Interviewer: The binder covers a surface of loops, short helical stretches and strands, where acidic side chains lie among hydrophobic ones. It belongs to a fumarylacetoacetate hydrolase family protein from Actinomycetes.

The target sequence is: MRLARIATDSGPRPVCLRDGRWHEVADPYADTLTFTGPAHDLDGARLLAPAEPRVLLGMAHNGAPGDRDLPLQAFMKSTRTVIGPEDPIVVDEGLGQVNVEGELAVVIRRTCRRLRPGDVPSAILGYTIGNDVTAVEQTALDDKLTQAKHGDGFTPLGPWIETNLGSGDVPIAVRVNGVTVAEASTRQLAWNVSEQLVHLTRYLTLGPGDVVLTGCPFTLGPVKPGDRAEITLGGIGTLANPVRAL

The starting design, a 65-residue minibinder that meets it with two helices, is: MTSHERYRAAYNEARRIFYKAYKEAIKENDRRHGKNRRSRYRIFRRLKRLFRKLQAVAHRLLVED

Modelled complex:
């Protein structure tokens, strides 16, 4: 299934792709979807971030197989940084170079704590594209990553959630102004999604709509105001955002 | 080489240096202290701080060209 959120005159609506249109659903996290009647054409639909996390985490040290030798750790991104497709990433050039980081994002289905490997599949709603935007020079000044990870619009999510996608070998491409600057696959991640969720839920509870950015396998590149960043994941689509100055 | 290619090369080299230094320091730590989690983490924090500084230098190669 493909699940999205769209803007309407009466506010945001969760939708499922069916018969070439966006059909409204009551609860996209439910075990069985309930269609509420309204349907919208794909053309002209304004896509929003497909999830509204209460907890938003990024995995550190998960970009290459050699990262297996490092501690598995995560950092937080404020949910205030979440934006949808076509919303601006806002850069303060005074904080130094900014990178986009194209990542597979896992969207959580249900409240979970202390997951065992066998329990992980039921905890996952599906996958979307996440952009782990980073003010890179700030990472040298603040090992908590607050300064580096929290600019306005620094967590684009979208364009939708794919519920029938395997996470083990998802191609990732990053383009800036139409030029491919990086390509890789989630097969290069040192820790798979199951291992990440088992680890995280050892220490915290995740719930419906929460998001984990699963790692960046060199799928990164610098951006500046005026650029357009695009992240494509095989089996999902393309997440695109303009970059503007603060 | 383009500025993007220089950036990627410098970033990859900094990562390689970090992994090598970390593995050697952990081997020495484990010889002296066993697989002590606190002393291993202290090594990690020290080397990570250096890596972040090298990472910051690597991305400046794009700005200068």
């Amino acid at each position: 299934m493909r699940l999205a959120r769209i803007a309407t005159d009466s506010g945001p609506r969760p939708v499922c792709l069916r018969d070439g249109r966006w059909h409204e659903v009551a609860d996209p996290y439910a075990d069985t979807l309930t269609f509420t009647g309204p349907a919208h054409d794909l053309d002209g639909a304004r896509l929003l971030a497909p999830a509204e996390p209460r907890v938003l985490l990024g995995m550190a040290h998960n970009g290459a197989p050699g990262d297996r030798d490092l501690p598995l750790q995560a950092f937080m991104k404020s949910t205030r940084t979440v934006i949808g497709p076509e919303d601006p990433i806002v850069v303060d050039e005074g904080l130094g170079q900014v990178n986009v980081e194209g990542e597979l994002a896992v969207v959580i289905r249900r409240t979970c704590r202390r997951l065992r490997p066998g329990d992980v599949p039921s905890a996952i709603l599906g996958y979307t594209i996440g952009n782990d935007v980073t003010a890179v020079e700030q990472t040298a000044l603040d090992d908590k990553l607050t300064q580096a990870k929290h600019g306005d619009g620094f967590t684009p999510l979208g364009p939708w959630i794919e519920t029938n996608l395997g996470s083990g070998d998802v191609p990732i491409a990053v383009r800036v102004n139409g030029v491919t600057v990086a390509e890789a696959s989630t097969r290069q991640l040192a820790w798979n999604v199951s291992e990440q969720l088992v680890h995280l839920t050892r220490y915290l509870t995740l719930g419906p709509g929460d998001v984990v950015l699963t790692g960046c396998p060199f799928t990164l590149g610098p951006v500046k105001p005026g650029d357009r960043a695009e992240i494509t994941l095989g089996g999902i689509g393309t997440l695109a955002n303009p970059v503007r100055a603060l | 080489m383009t500025s993007h290619e220089r950036y990627r090369a410098a970033y990859n080299e900094a990562r390689r240096i970090f992994y090598k230094a970390y593995k050697e320091a952990i081997k020495e730590n484990d010889r002296r202290h066993g697989k002590n989690r606190r002393s291993r983490y202290r090594i990690f924090r020290r080397l990570k701080r250096l890596f972040r500084k090298l990472q910051a230098v690597a991305h400046r190669l794009l700005v200068e060209d």

What kind of evidence do we have?

Designer: The structures and the effects on binding are all computed, not measured, so they may be mistaken.

Interviewer: Each round applies replacements to the template, meaning the best binder so far. What does p.His59Ser do?

Designer: It is expected to help. In binder helix 2, His59 rests against the target's Gln97 and Val136, whereas serine hydrogen-bonds to Gln97 and Asn99. A small polar group may fit these amides better, although the whole binder also shifts, bringing its His4 to the target's Ala182 and Phe218. Ser59 enters the template.

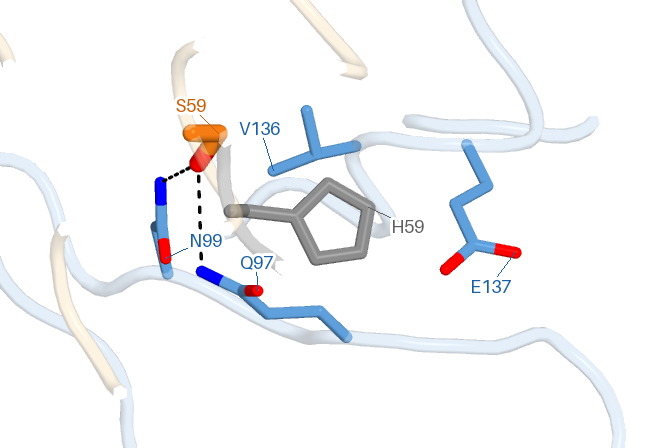
The p.His59Ser site beside target Gln97, Asn99 and Val136, with the old side chain gray, the new one orange and target residues blue. Here and below, any dashes link polar atoms that lie close in one sampled model; the text follows the consensus of the predictions, so the two can differ.

Interviewer: And p.Arg8Thr, in helix 1?

Designer: Predicted binding is about the same. Either side chain touches the target's Phe218, so that contact apparently needs no positive charge. The template keeps Arg8.

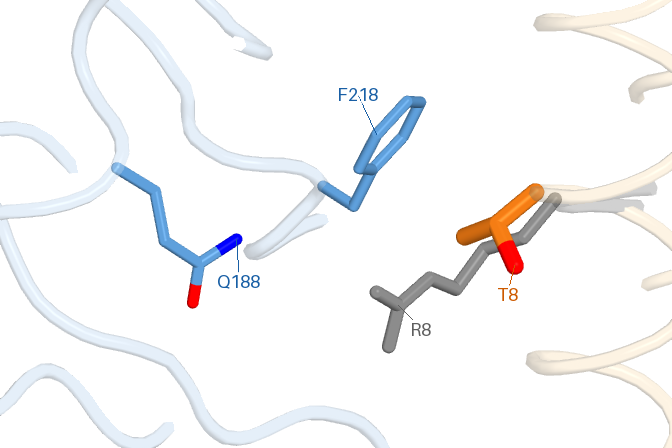
The p.Arg8Thr site with target Gln188 and Phe218.

Interviewer: What about p.Leu54Ala with p.Ala56Val, in helix 2?

Designer: The pair is superior by the score, and both carry forward. Binder Ala56 touches the target's Val136, while valine reaches Glu137 as well, plausibly filling spare room. Position 54 has no steady target contact before or after, but neither replacement is tested alone.

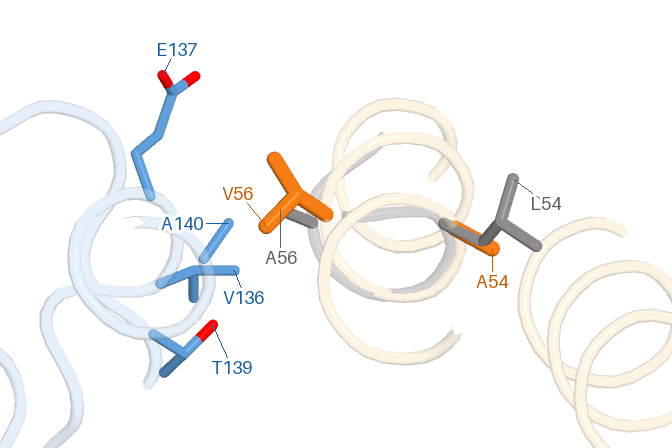
The p.Ala56Val and p.Leu54Ala sites with target Val136 and Glu137.

Interviewer: How do p.Arg52Trp, p.Ser59Tyr and p.Leu62Phe fare together?

Designer: They make a far poorer predicted binder. Tryptophan keeps binder Arg52's packing against the target's Thr139, Asp143 and Leu145, but loses its hydrogen bond to the Asp143 backbone. Tyrosine gives up serine's hydrogen bonds, and phenylalanine loses leucine's contact with target Pro222. Aromatic bulk seems a poor substitute along this helix, though the blame cannot be divided.

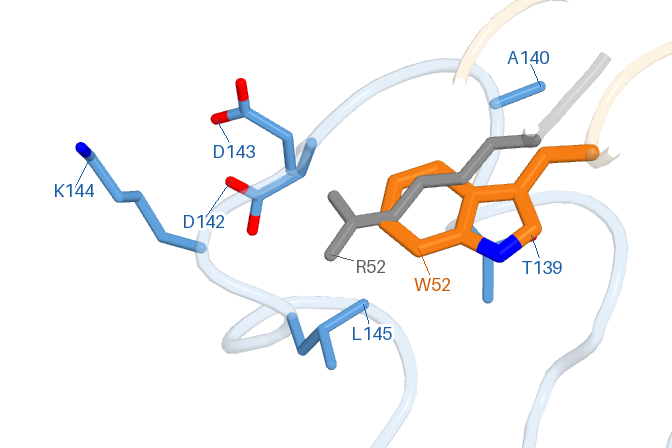
The p.Arg52Trp site with target Thr139, Asp143 and Leu145.

Interviewer: What happens with p.His4Val, p.Tyr7Leu and p.Arg60Thr?

Designer: They are expected to hurt greatly. In the template, binder His4 hydrogen-bonds to the target backbone at Phe218 and Leu220, and binder Tyr7 lies against both residues. The binder's Arg60 forms a salt bridge with target Glu137. The variant cannot be placed reliably, so losing these interactions is only a possible explanation.

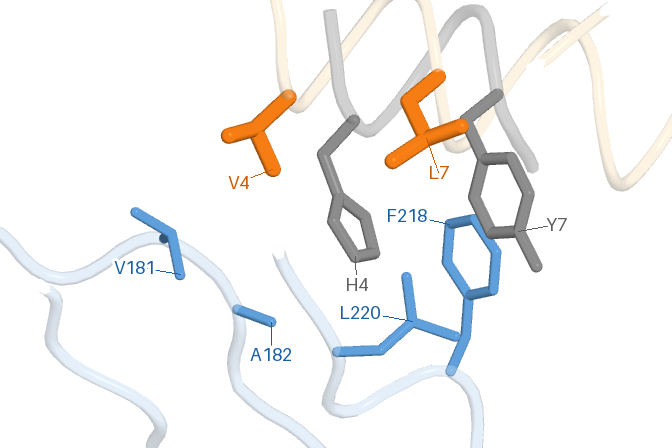
The p.His4Val and p.Tyr7Leu sites with target Ala182, Phe218 and Leu220.

Interviewer: And p.His4Arg with p.Gln55Phe?

Designer: That design is far inferior by the score. Arginine touches the target's Val181 but lacks histidine's backbone hydrogen bonds and its packing with Ala182 and Phe218. Binder position 55, previously without a steady partner, now meets target Val136. I suspect the lost histidine contacts outweigh that addition.

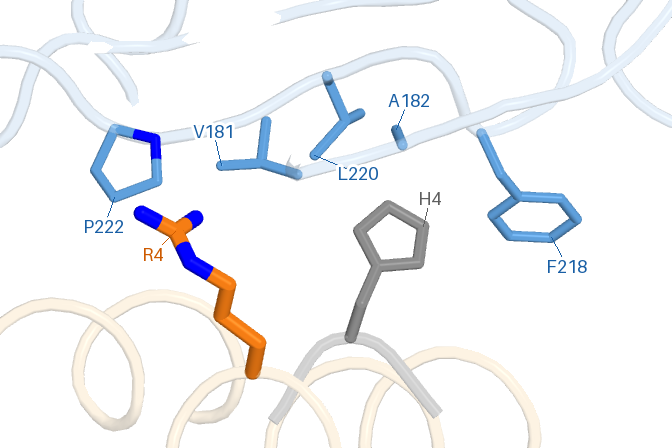
The p.His4Arg site with target Val181, Ala182, Phe218 and Leu220.

Interviewer: The next round combines p.Tyr19Val, p.Arg45Gln and p.Leu62Phe. What results?

Designer: A poorer predicted binder. In helix 1, Tyr19 spans the target's Asp69 and Leu70, while valine reaches only Leu70. In helix 2, neutral glutamine loses Arg45's salt bridge to target Asp143. Binder Phe62 does maintain contact with target Pro222 here, so reduced reach and lost charge pairing are plausible causes.

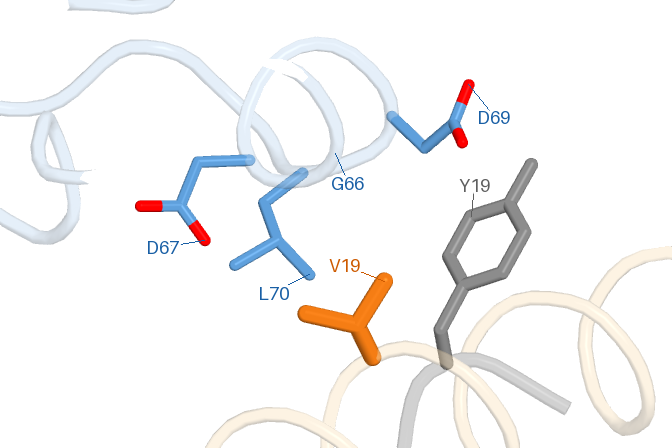
The p.Tyr19Val site with target Asp67, Asp69 and Leu70.

Interviewer: What of p.Arg8Phe, p.Arg45Met and p.Arg52Thr?

Designer: Together they are expected to hurt. Phenylalanine preserves the contact with target Phe218, but methionine only grazes Asp143. Threonine sits against the target's Thr139 and Ala140, without arginine's reach to Asp143 and Leu145. The hold on that acidic loop probably suffers at both positions.

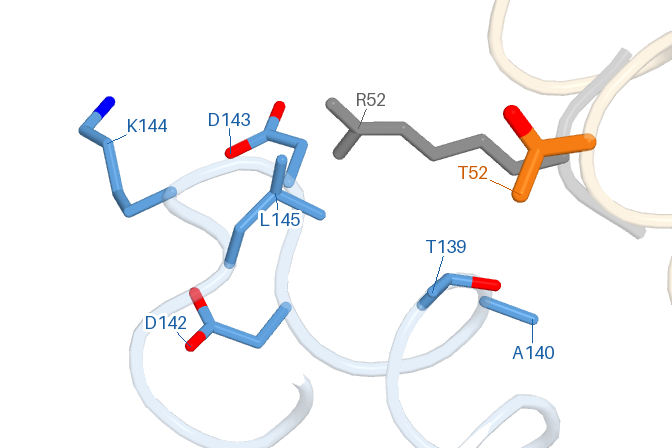
The p.Arg52Thr site with target Thr139, Ala140, Asp143 and Leu145.

Interviewer: How about p.Phe44Tyr, p.Arg52Glu and p.Val56Ile?

Designer: By the score, they are far inferior. Tyrosine retains phenylalanine's packing and adds a hydrogen bond to target His61, and isoleucine adds contact with target Ala140. Glutamate, however, merely brushes the target's Thr139, and binder Arg49 loses its salt bridge to target Asp143. A negative charge may be repelled by this acidic loop.

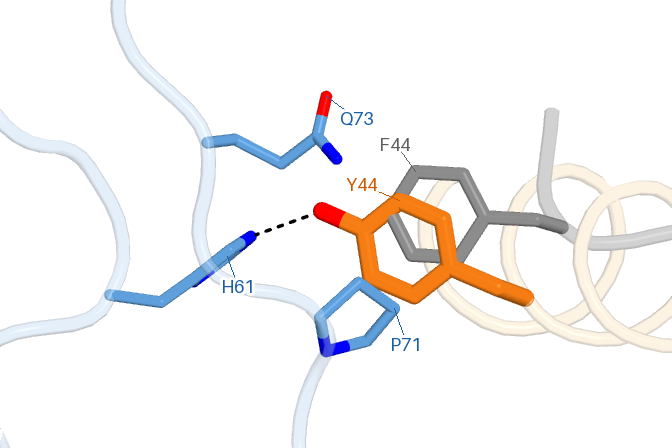
The p.Phe44Tyr site with target His61, Pro71 and Gln73.

Interviewer: And p.Arg52Gly with p.Lys53Tyr?

Designer: This is a much poorer predicted binder. Tyrosine settles against the target's Ala140, which lysine hardly reaches, but glycine leaves only a faint touch on Thr139 from all of arginine's contacts. Glycine also tends to destabilize helices, which could add to the cost.

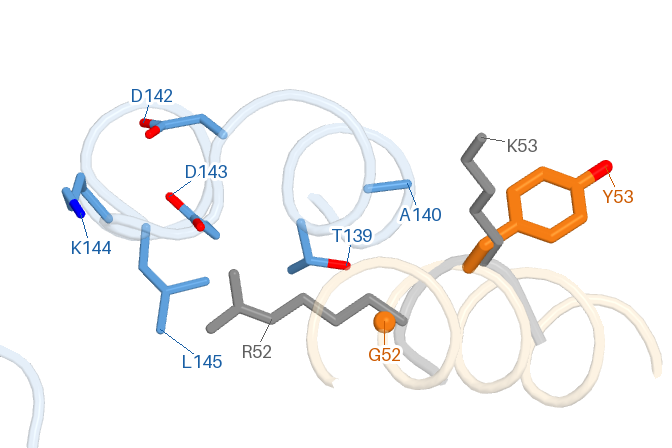
The p.Arg52Gly and p.Lys53Tyr sites with target Thr139, Ala140 and Asp143.

Interviewer: What if p.Arg8Phe is paired with p.Arg45Gln?

Designer: That is expected to hurt a great deal. Binder position 8 still meets target Phe218, while glutamine trades the salt bridge with target Asp143 for a glancing contact. The lost charge is my suspect, but the contacts don't explain why this pair fares worse than the triples containing either replacement.

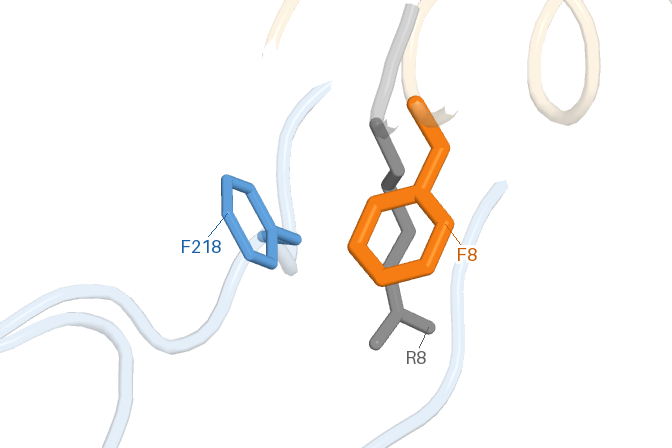
The p.Arg8Phe site with target Phe218.

Interviewer: Where do p.Arg8Gln, p.Arg52Lys and p.Leu62Arg leave the design?

Designer: Inferior by the score. Glutamine stays against target Phe218, and the new arginine keeps target Pro222 while hydrogen-bonding to Gln97. Lysine preserves the charge at binder position 52, yet only skims the target's Thr139, Ala140 and Leu145. Arginine's broad hydrogen-bonding tip may therefore matter beyond its charge.

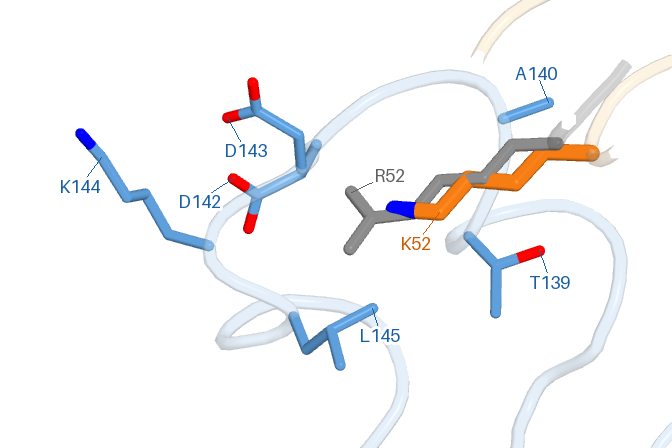
The p.Arg52Lys site with target Thr139, Ala140, Asp143 and Leu145.

Interviewer: What does p.His4Glu do alone?

Designer: It gives a poorer predicted binder. Histidine's packing and its hydrogen bonds to the target's Phe218 and Leu220 backbone disappear, and glutamate finds no lasting partner. Since nothing else is replaced, this is the clearest evidence for keeping binder His4.

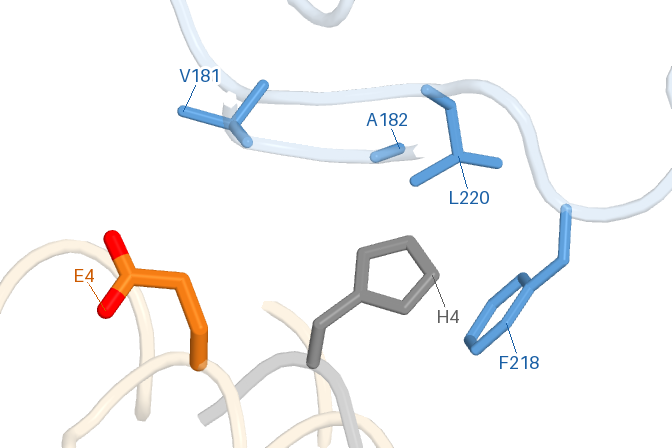
The p.His4Glu site with target Ala182, Phe218 and Leu220.

Interviewer: And p.Arg15Tyr, p.Phe18Met and p.Arg45Glu?

Designer: The combination is expected to hurt. In helix 1, tyrosine exchanges a salt bridge with target Asp67 for hydrogen bonds to Gly66 and Asp67, and methionine has little of phenylalanine's contact with target Leu70. Glutamate hydrogen-bonds to target Gln73 instead of pairing with Asp143. The new bonds apparently do not repay those losses.

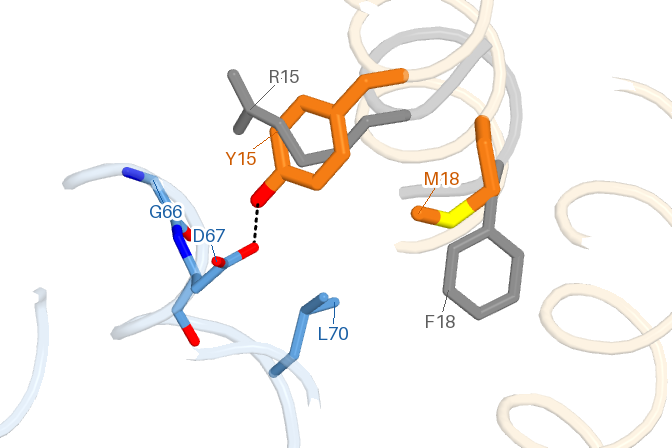
The p.Arg15Tyr and p.Phe18Met sites with target Gly66, Asp67 and Leu70.

Interviewer: What about p.Arg15Lys, p.Lys48Asp and p.Val63Leu?

Designer: They make a far better predicted binder, which becomes the template. Lysine keeps arginine's salt bridge to target Asp67 and adds a hydrogen bond to His61. From helix 2, aspartate hydrogen-bonds to that same histidine, as binder Lys48 does in the old template. Leucine, like valine, lies against the target's Gln97 and Pro222. Binder Phe18, Tyr19 and Tyr22 also gain contacts with target His61, Asp67 and Leu70, respectively. Helix 1 may be seated more snugly, but no single replacement can take the credit.

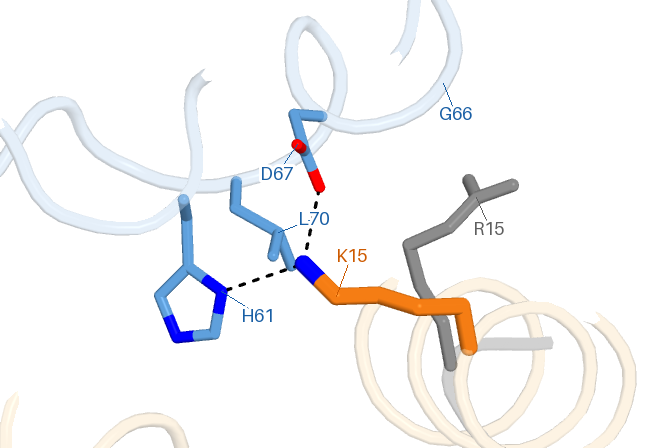
The p.Arg15Lys site with target His61, Gly66, Asp67 and Leu70.

Interviewer: How does p.Lys53Thr compare with that template?

Designer: It is about level by the score. Both side chains scarcely reach the target's Ala140, so there seems little to gain or lose. Binder Lys53 stays.

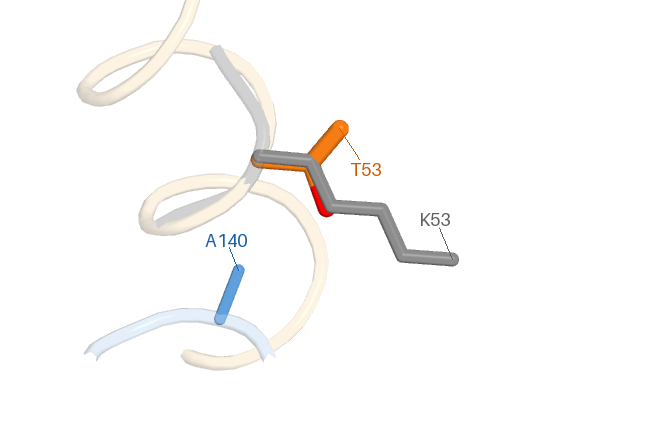
The p.Lys53Thr site with target Ala140.

Interviewer: And p.Leu63Met?

Designer: It is expected to make little difference. Methionine covers the target's Gln97 and Pro222 as leucine does, suggesting that either hydrophobic chain serves. The template keeps leucine.

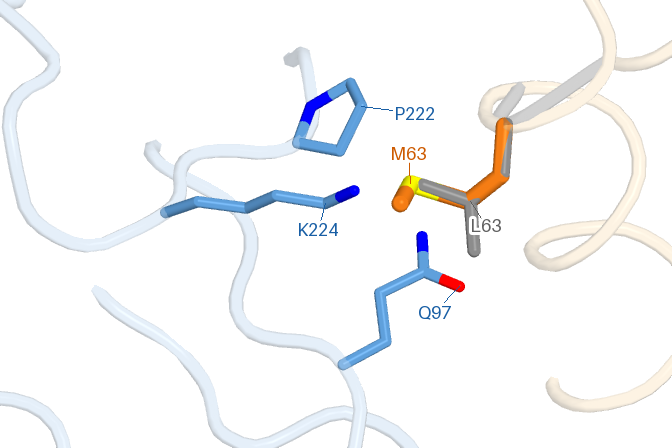
The p.Leu63Met site with target Gln97, Pro222 and Lys224.

Interviewer: Which design comes out best overall?

Designer: The one carrying p.Arg15Lys, p.Lys48Asp, p.Leu54Ala, p.Ala56Val, p.His59Ser and p.Val63Leu. It is a far better predicted binder than the start, and its interface is modelled with confidence.

Its sequence is: MTSHERYRAAYNEAKRIFYKAYKEAIKENDRRHGKNRRSRYRIFRRLDRLFRKAQVVASRLLLED

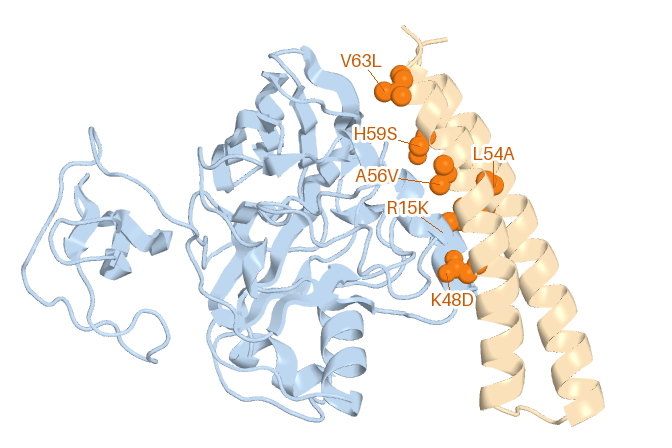
The whole final complex, with the target pale blue, the binder pale orange and side chains that differ from the start as orange spheres.

Interviewer: So what does this target want from a binder?

Designer: On helix 1, the predictions favor histidine at position 4, bonding to the target backbone at Phe218 and Leu220, with binder Tyr7 and Tyr11 against target Phe218. Farther along, they favor lysine at 15, linking the target's His61 and Asp67, and aromatic rings at 18, 19 and 22 around target Leu70.

On helix 2, they favor arginines at 45, 49 and 52 facing the target's Asp143 loop, with binder Phe44 and Asp48 beside target His61. Valine at 56 suits target Val136, a small polar serine at 59 suits target Gln97, and aliphatic side chains at 62 and 63 cover target Pro222. Binder positions 8 and 53 each tolerate threonine, and 63 tolerates methionine.

The predictions disfavor replacing binder His4, Arg45 or Arg52. Every variant that does so falls behind, although the evidence for those arginines comes entirely from combined replacements. Above all, they argue against trading backbone hydrogen bonds or charge pairing with the acidic loop for extra bulk.